Q: The target is an ISAs1 family transposase from Leptolyngbyaceae.

Target sequence: MNLIEALQTVPDYRHARGKRHPLWIILVFIVMGNLAGYRGNRPLEEFAQRYGSEVADLLQIDLDAVPSFSTFRRAHIGLDFAALSDAFVQWMRQYLTVDEDVYAIDGKRIRQPITDDDGKTRFVGLVSVFAQAQGITVDLAALTPTDNSELKVVQYLLEKLHLSGVAFSLDALHAQKKNTVAHC

Starting minibinder: FSEAEVMSVARVALLAVPENLYYIPTGGDDDDEEEEEDPNSVWAKQKRRAYRLFIEILKEELEEEKKEKNQ

Predicted complex (target, then binder):
């Protein structure tokens, strides 16, 4: 499964009427714009206007128009970020050979938790699982307010990976809990 | 591409997208203002590297799929 196919697994939040661009194209613009440092709906529109032809060439498609500010704003409101996270994880895992190793769990929190207008926080960070001897990340999970305990996220990752026979450590997010070890 | 490079792209993209996707304020005139970011920070450098790798990996995957289709 290539990256475009993975992005196509993300559910389209939009009604069928009036869709100009497939969701996966919008997602490519969002990802590339954010990685290029364009933060916000209007900066994303600027990215699309500046680099739309390059993105179209990259994707080997014909774009009559680039996504607008309104398109990015609606994506911000309607996108299932957990589904986007899963798409990237499924894609990256195809390049992994998961072997017996010592696994470390590392988290990175964003500087300001994301809160919508209803006061609900939607995303606070990302938790990574590293295979230390191999020097690779083998899994990722979003840290959300409803599952905001790093321990709940760790339990989820351990079950997902079926890592019953390996050792791992916790650090960065909750330094005092690195005694949780899956033994091989 | 190495396994480490692919994982780095996925990790950085998943951290960068929420900063922007969910950070955008609703309806304010200030939503055009970007938070100042040090262009020489480790994070900014990681994003630029991930951007290049994202493009390179996507090109290679699409080129490979195209060859399989055309044979």
């Amino acid at each position: 499964m290539n990256l475009i196919e993975a992005l196509q697994t993300v559910p389209d939040y939009r009604h069928a009427r009036g869709k100009r661009h497939p969701l996966w194209i919008i997602l490519v613009f969002i990802v590339m714009g954010n990685l290029a440092g364009y933060r916000g709906n209007r900066p994303l529109e600027e990215f699309a206007q500046r680099y739309g032809s390059e993105v179209a060439d990259l994707l080997q498609i014909d774009l009559d128009a680039v996504p607008s500010f309104s398109t990015f704003r609606r994506a911000h409101i309607g996108l299932d970020f957990a589904a986007l996270s899963d798409a990237f994880v499924q894609w990256m895992r195809q390049y992994l050979t998961v072997d017996e190793d010592v696994y470390a769990i590392d988290g990175k929190r964003i500087r300001q938790p994301i809160t919508d207008d209803d006061g609900k926080t939607r995303f606070v960070g990302l938790v990574s699982v590293f295979a230390q001897a191999q020097g690779i990340t083998v899994d990722l999970a979003a840290l959300t307010p409803t599952d905001n305990s790093e321990l709940k996220v760790v339990q989820y990752l351990l079950e997902k990976l079926h890592l019953s026979g390996v050792a791992f450590s916790l650090d960065a997010l909750h330094a005092q809990k690195k005694n949780t070890v899956a033994h091989c | 591409f190495s396994e480490a490079e692919v994982m780095s792209v996925a990790r950085v993209a998943l951290l960068a997208v929420p900063e922007n996707l969910y950070y955008i304020p609703t309806g304010g005139d200030d939503d055009d203002e970007e938070e100042e970011e040090d262009p020489n920070s480790v994070w900014a450098k990681q994003k630029r590297r991930a951007y290049r790798l994202f493009i390179e990996i996507l090109k290679e995957e699409l080129e490979e799929e195209k060859k399989e289709k055309n044979q």

A: All structures and effects on binding here are computed, not measured, and reflect how a structure prediction model judges the interface.

Q: The first variant is M7V+E34R. The binder's Met7, in its first helix, rests against the target's Met92, Leu96 and Thr137, while Glu34, in the loop, has no lasting contact. Will the target be bound less tightly?

A: No, more tightly, by prediction, so this becomes the working design. Val7 keeps Leu96 and Thr137. Arg34 hydrogen-bonds to the target's Gln112, though it sits near the like-charged Arg39 and Arg111. The new bond may help, but either mutation could be responsible.

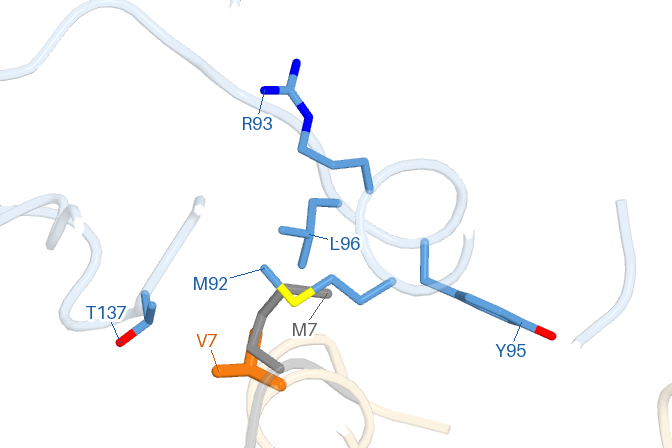
M7V beside the target's Met92, Leu96 and Thr137, with the old side chain gray, the new one orange and target residues blue. Here and below, any dashes link polar atoms that lie close in one sampled model; a bond that most other predictions lack is treated as absent in the text.

Q: Pro18, in the binder's first helix, touches the target's Ile114 and Phe123. How would P18L change engagement?

A: It strengthens predicted engagement and is carried forward. Leu18 reaches the target's Phe81, Ile110, Val124, Gly125 and Ala142. The larger side chain probably fills this nonpolar patch better, and removing proline may also steady the helix.

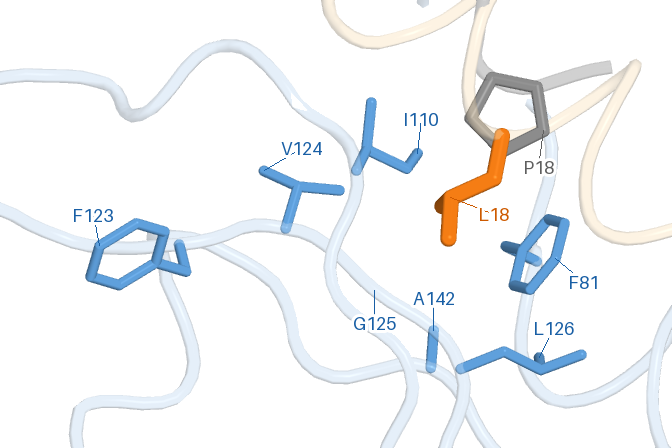
P18L with the target's Phe81, Ile110, Val124 and Ala142.

Q: The binder's Glu19 forms a salt bridge with the target's Arg39. Does E19D disrupt association?

A: No, modelled association is essentially unaffected, and Glu19 stays. Asp19 keeps the bridge and touches the target's Ile110, suggesting that charge matters more than length here.

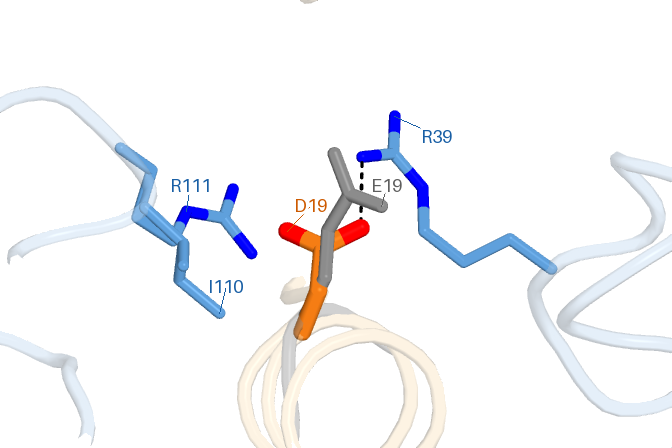
E19D near the target's Arg39 and Ile110.

Q: Leu14, in the binder's first helix, nestles among the target's Phe81, Leu84, Ser85, Phe88, Leu126 and Leu140. Is binding worse or better with L14V?

A: Neither, as computed, so Leu14 remains. Val14 loses Leu84 but holds the rest, which is apparently enough for this hydrophobic pocket.

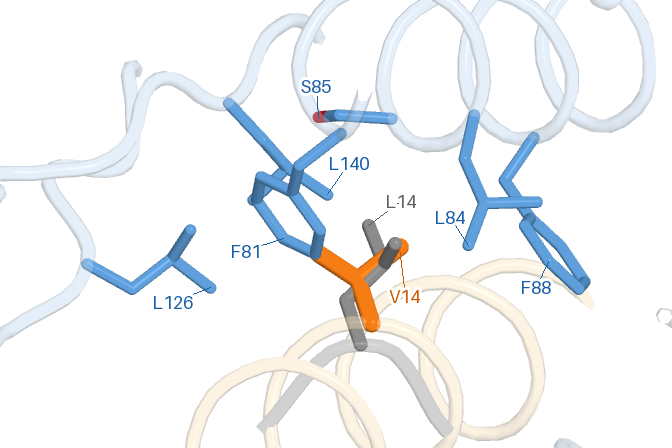
L14V among the target's Phe81, Leu84, Phe88 and Leu126.

Q: Glu35, in the binder's loop, only grazes the target's Arg39. Will E35Q loosen binding?

A: No, binding is expected to be about as tight, and the mutation is dropped. Gln35 also just grazes Arg39, so the charge probably contributes little.

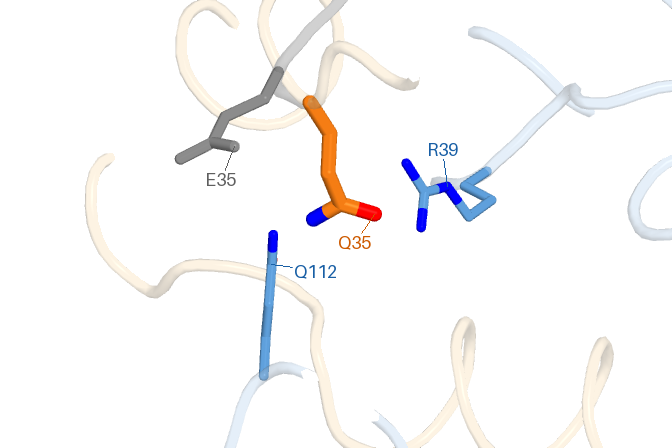
E35Q near the target's Arg39 and Gln112.

Q: The binder's Val6 lies against the target's Trp91, Met92 and Tyr95, and Leu18 fills the patch by Phe81. How would V6A+L18Y change engagement?

A: Predicted engagement is about the same, so neither is kept. Ala6 retains only Trp91. Tyr18 gives up Ile110 but hydrogen-bonds to the backbone of the target's Leu143. A loss and a gain may cancel, or both changes may be neutral.

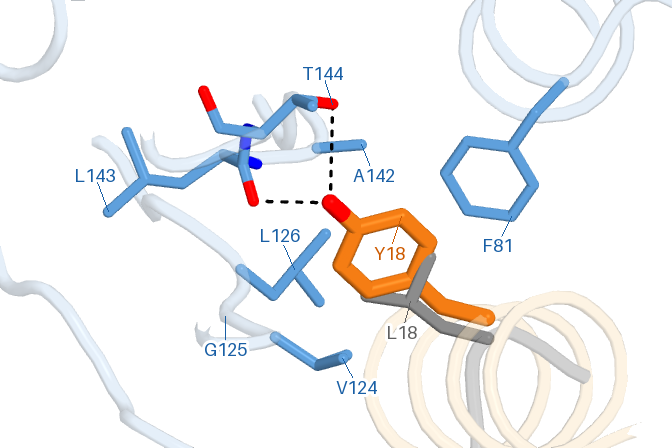
L18Y with the target's Phe81, Val124 and Leu143.

Q: The binder's Leu15 contacts the target's Lys108 and Leu126, while Asp32 in the loop has no stable partner. Does L15Y+D32N disrupt association?

A: No, computed association is much as before, and the working design stands. Tyr15 adds backbone hydrogen bonds with the target's Arg109 and Ile110, and Asn32 stays free. The binder's Arg11 loses its bond to the target's Ser128, possibly offsetting the gain.

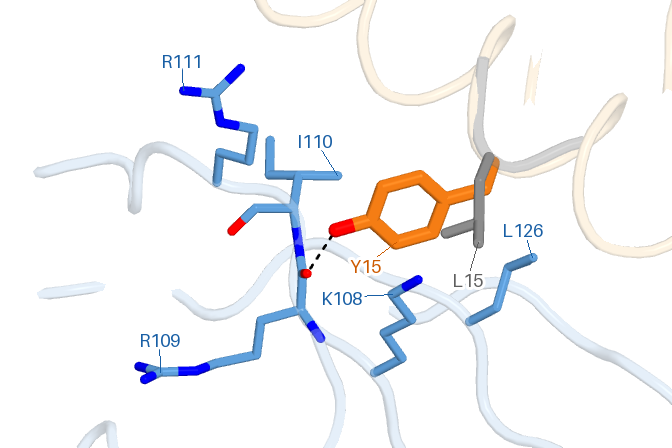
L15Y beside the target's Lys108, Arg109, Ile110 and Leu126.

Q: The binder's Leu14 occupies the hydrophobic pocket, and nearby Ala16 touches the target's Asn34. Is binding worse or better with L14M+A16K?

A: Worse, by prediction, and the variant is discarded. The binder shifts, Met14 retains only Phe88, and Lys16 finds no steady partner. Flexible methionine may fit the pocket poorly, or lysine may be too long for alanine's place; the pair cannot tell us which.

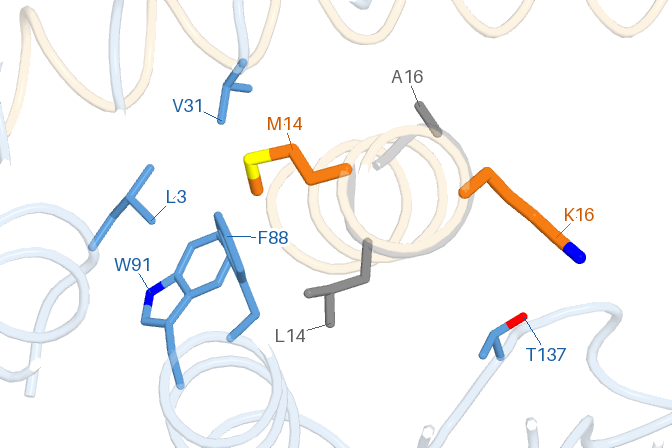
L14M+A16K, with the old binder laid onto the new pose, near the target's Val31, Phe88 and Trp91.

Q: Ile55, in the binder's second helix, meets the target's Met32 and Leu58. Will the target be held less tightly after I55T?

A: No, about equally tightly in the model, and Ile55 stays. Thr55 keeps only Leu58, so the contact with Met32 seems dispensable.

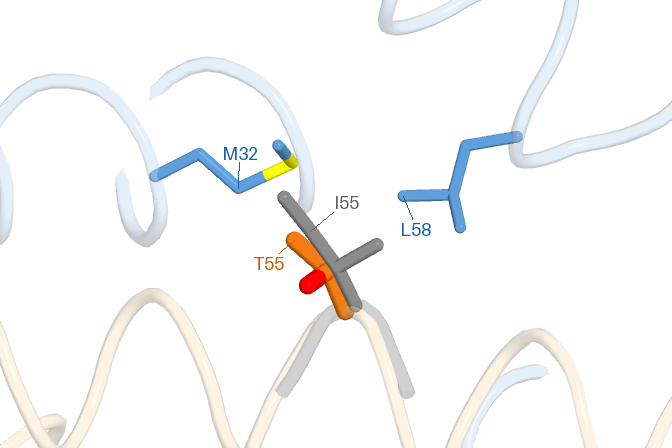
I55T beside the target's Met32 and Leu58.

Q: How would E35V, at the binder's loop position that brushes the target's Arg39, change engagement?

A: It leaves predicted engagement about level and is not adopted. Val35 scarcely reaches Arg39 either. With glutamate, glutamine and valine alike, this position appears too peripheral to matter much.

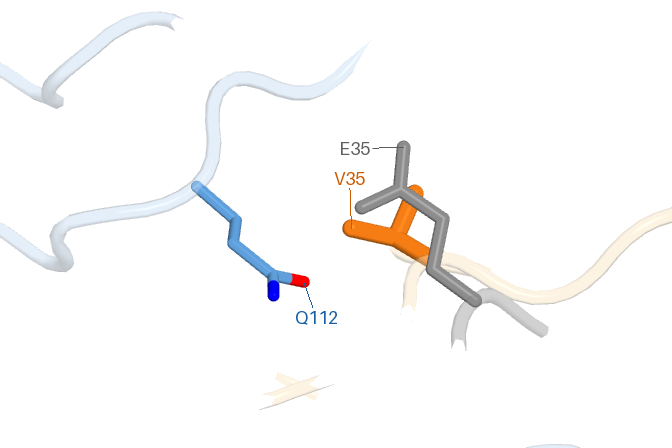
E35V near the target's Gln112.

Q: The binder's Asp32 makes no persistent contact. Does D32E disrupt association?

A: No, association is expected to be unaffected, and Asp32 remains. Glu32 also stays clear of the target, which likely explains why.

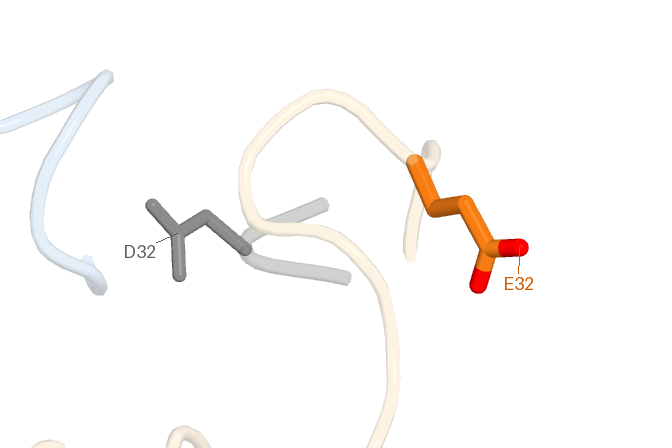
D32E, with the old binder laid onto the new pose and no target residue close enough to draw.

Q: In the working design, the binder's Arg34 now only skims the target's Gly37, Tyr38 and Arg39, and Asp32 is free. Is binding worse or better with D32E+R34L?

A: Neither, as modelled, so both are set aside. Leu34 leans on Arg39, while Glu32 touches nothing steadily. Since D32E alone is neutral, arginine seems unnecessary at position 34.

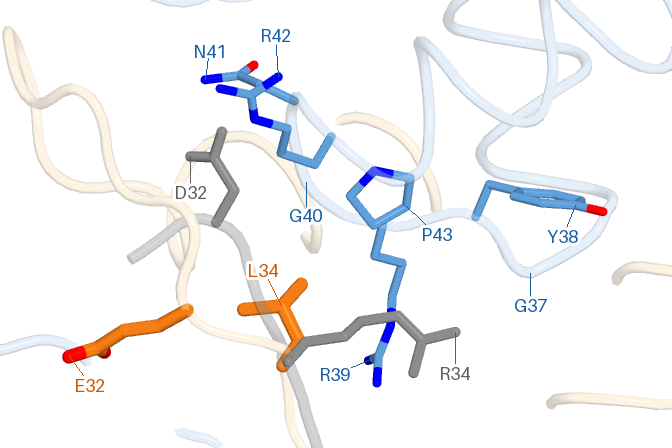
D32E+R34L near the target's Gly37, Tyr38 and Arg39.

Q: Early in the binder's first helix, Glu3 touches the target's Leu96, and Ser8 has no regular partner. Will E3A+S8Y loosen binding?

A: No, it is predicted to tighten it, and both join the working design. Ala3 sits against the target's Tyr95, and the binder's Val7 trades Leu96 for Met92 and Ile136. Removing a charge beside this nonpolar surface may help. Tyr8 makes no steady contact, though an indirect contribution remains possible.

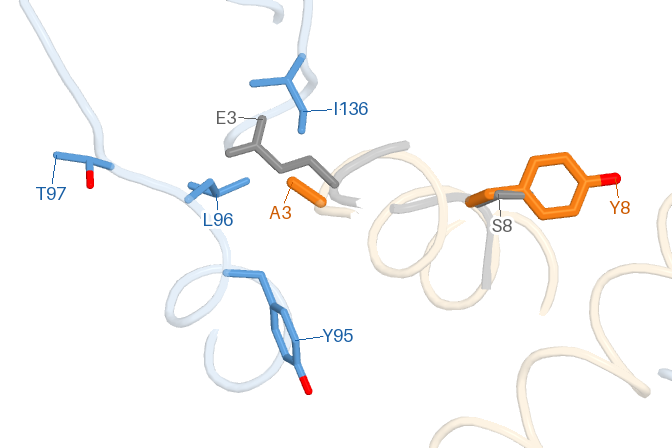
E3A+S8Y near the target's Tyr95, Leu96 and Ile136.

Q: Phe1, at the binder's tip, hardly reaches the target's Tyr95. How would F1P change engagement?

A: It strengthens computed engagement and is kept. Pro1 settles against Tyr95, plausibly because its compact, rigid ring fits against the aromatic one. Farther away, the binder's Leu18 gains the target's Leu126, and its Phe54 gains Val28.

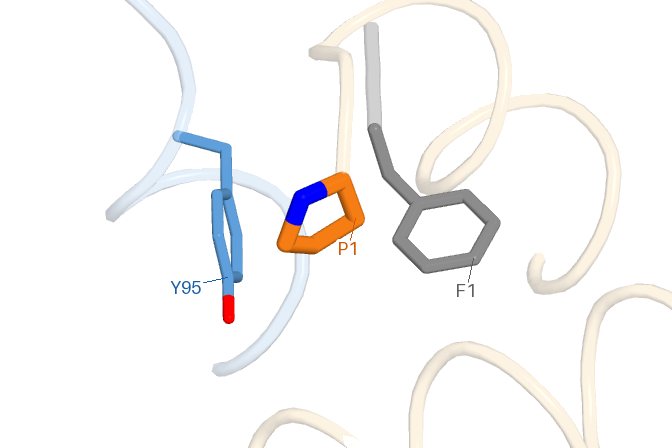
F1P beside the target's Tyr95.

Q: Leu62, in the binder's second helix, contacts the target's Ile4 and Gln60. Does L62F disrupt association?

A: No, predicted association barely changes, so Leu62 stays. Phe62 adds the target's Leu59, but the extra bulk brings no evident benefit.

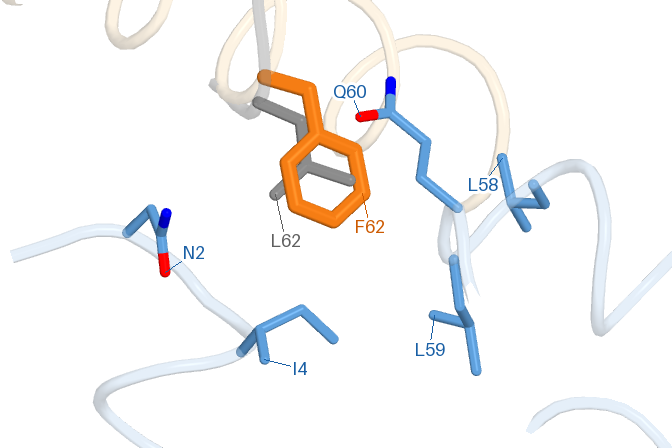
L62F among the target's Ile4, Leu59 and Gln60.

Q: Which design comes out best overall?

A: The one carrying F1P+E3A+M7V+S8Y+P18L+E34R. It is predicted to bind far better than the start, with a confidently modelled interface.

Final sequence: PSAAEVVYVARVALLAVLENLYYIPTGGDDDDEREEEDPNSVWAKQKRRAYRLFIEILKEELEEEKKEKNQ

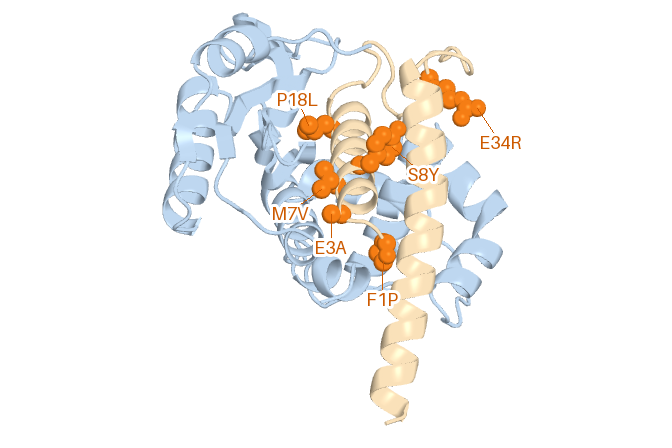
The final complex, with the target pale blue, the binder pale orange and side chains that differ from the start as orange spheres.

Q: What does this target want from a binder?

A: The predictions favor two helices presenting mostly nonpolar faces. In the first, binder position 14 suits leucine or valine in the pocket by the target's Phe81 and Phe88, and position 18 prefers leucine to proline. Compact residues at 1, 3 and 7 suit the surface around the target's Tyr95 and Leu96, although only Pro1 is supported by a lone mutation. Either acid at 19 pairs with the target's Arg39.

In the second helix, the binder's Tyr51 and Phe54 cover the target's Met32 and its neighbors, and Glu61 hydrogen-bonds to the target's Trp91 and Tyr95; these are inferred to matter from contacts alone. The changes tried at binder positions 32, 35, 55 and 62 offer little. The predictions disfavor proline at 18, and methionine at 14 combined with lysine at 16.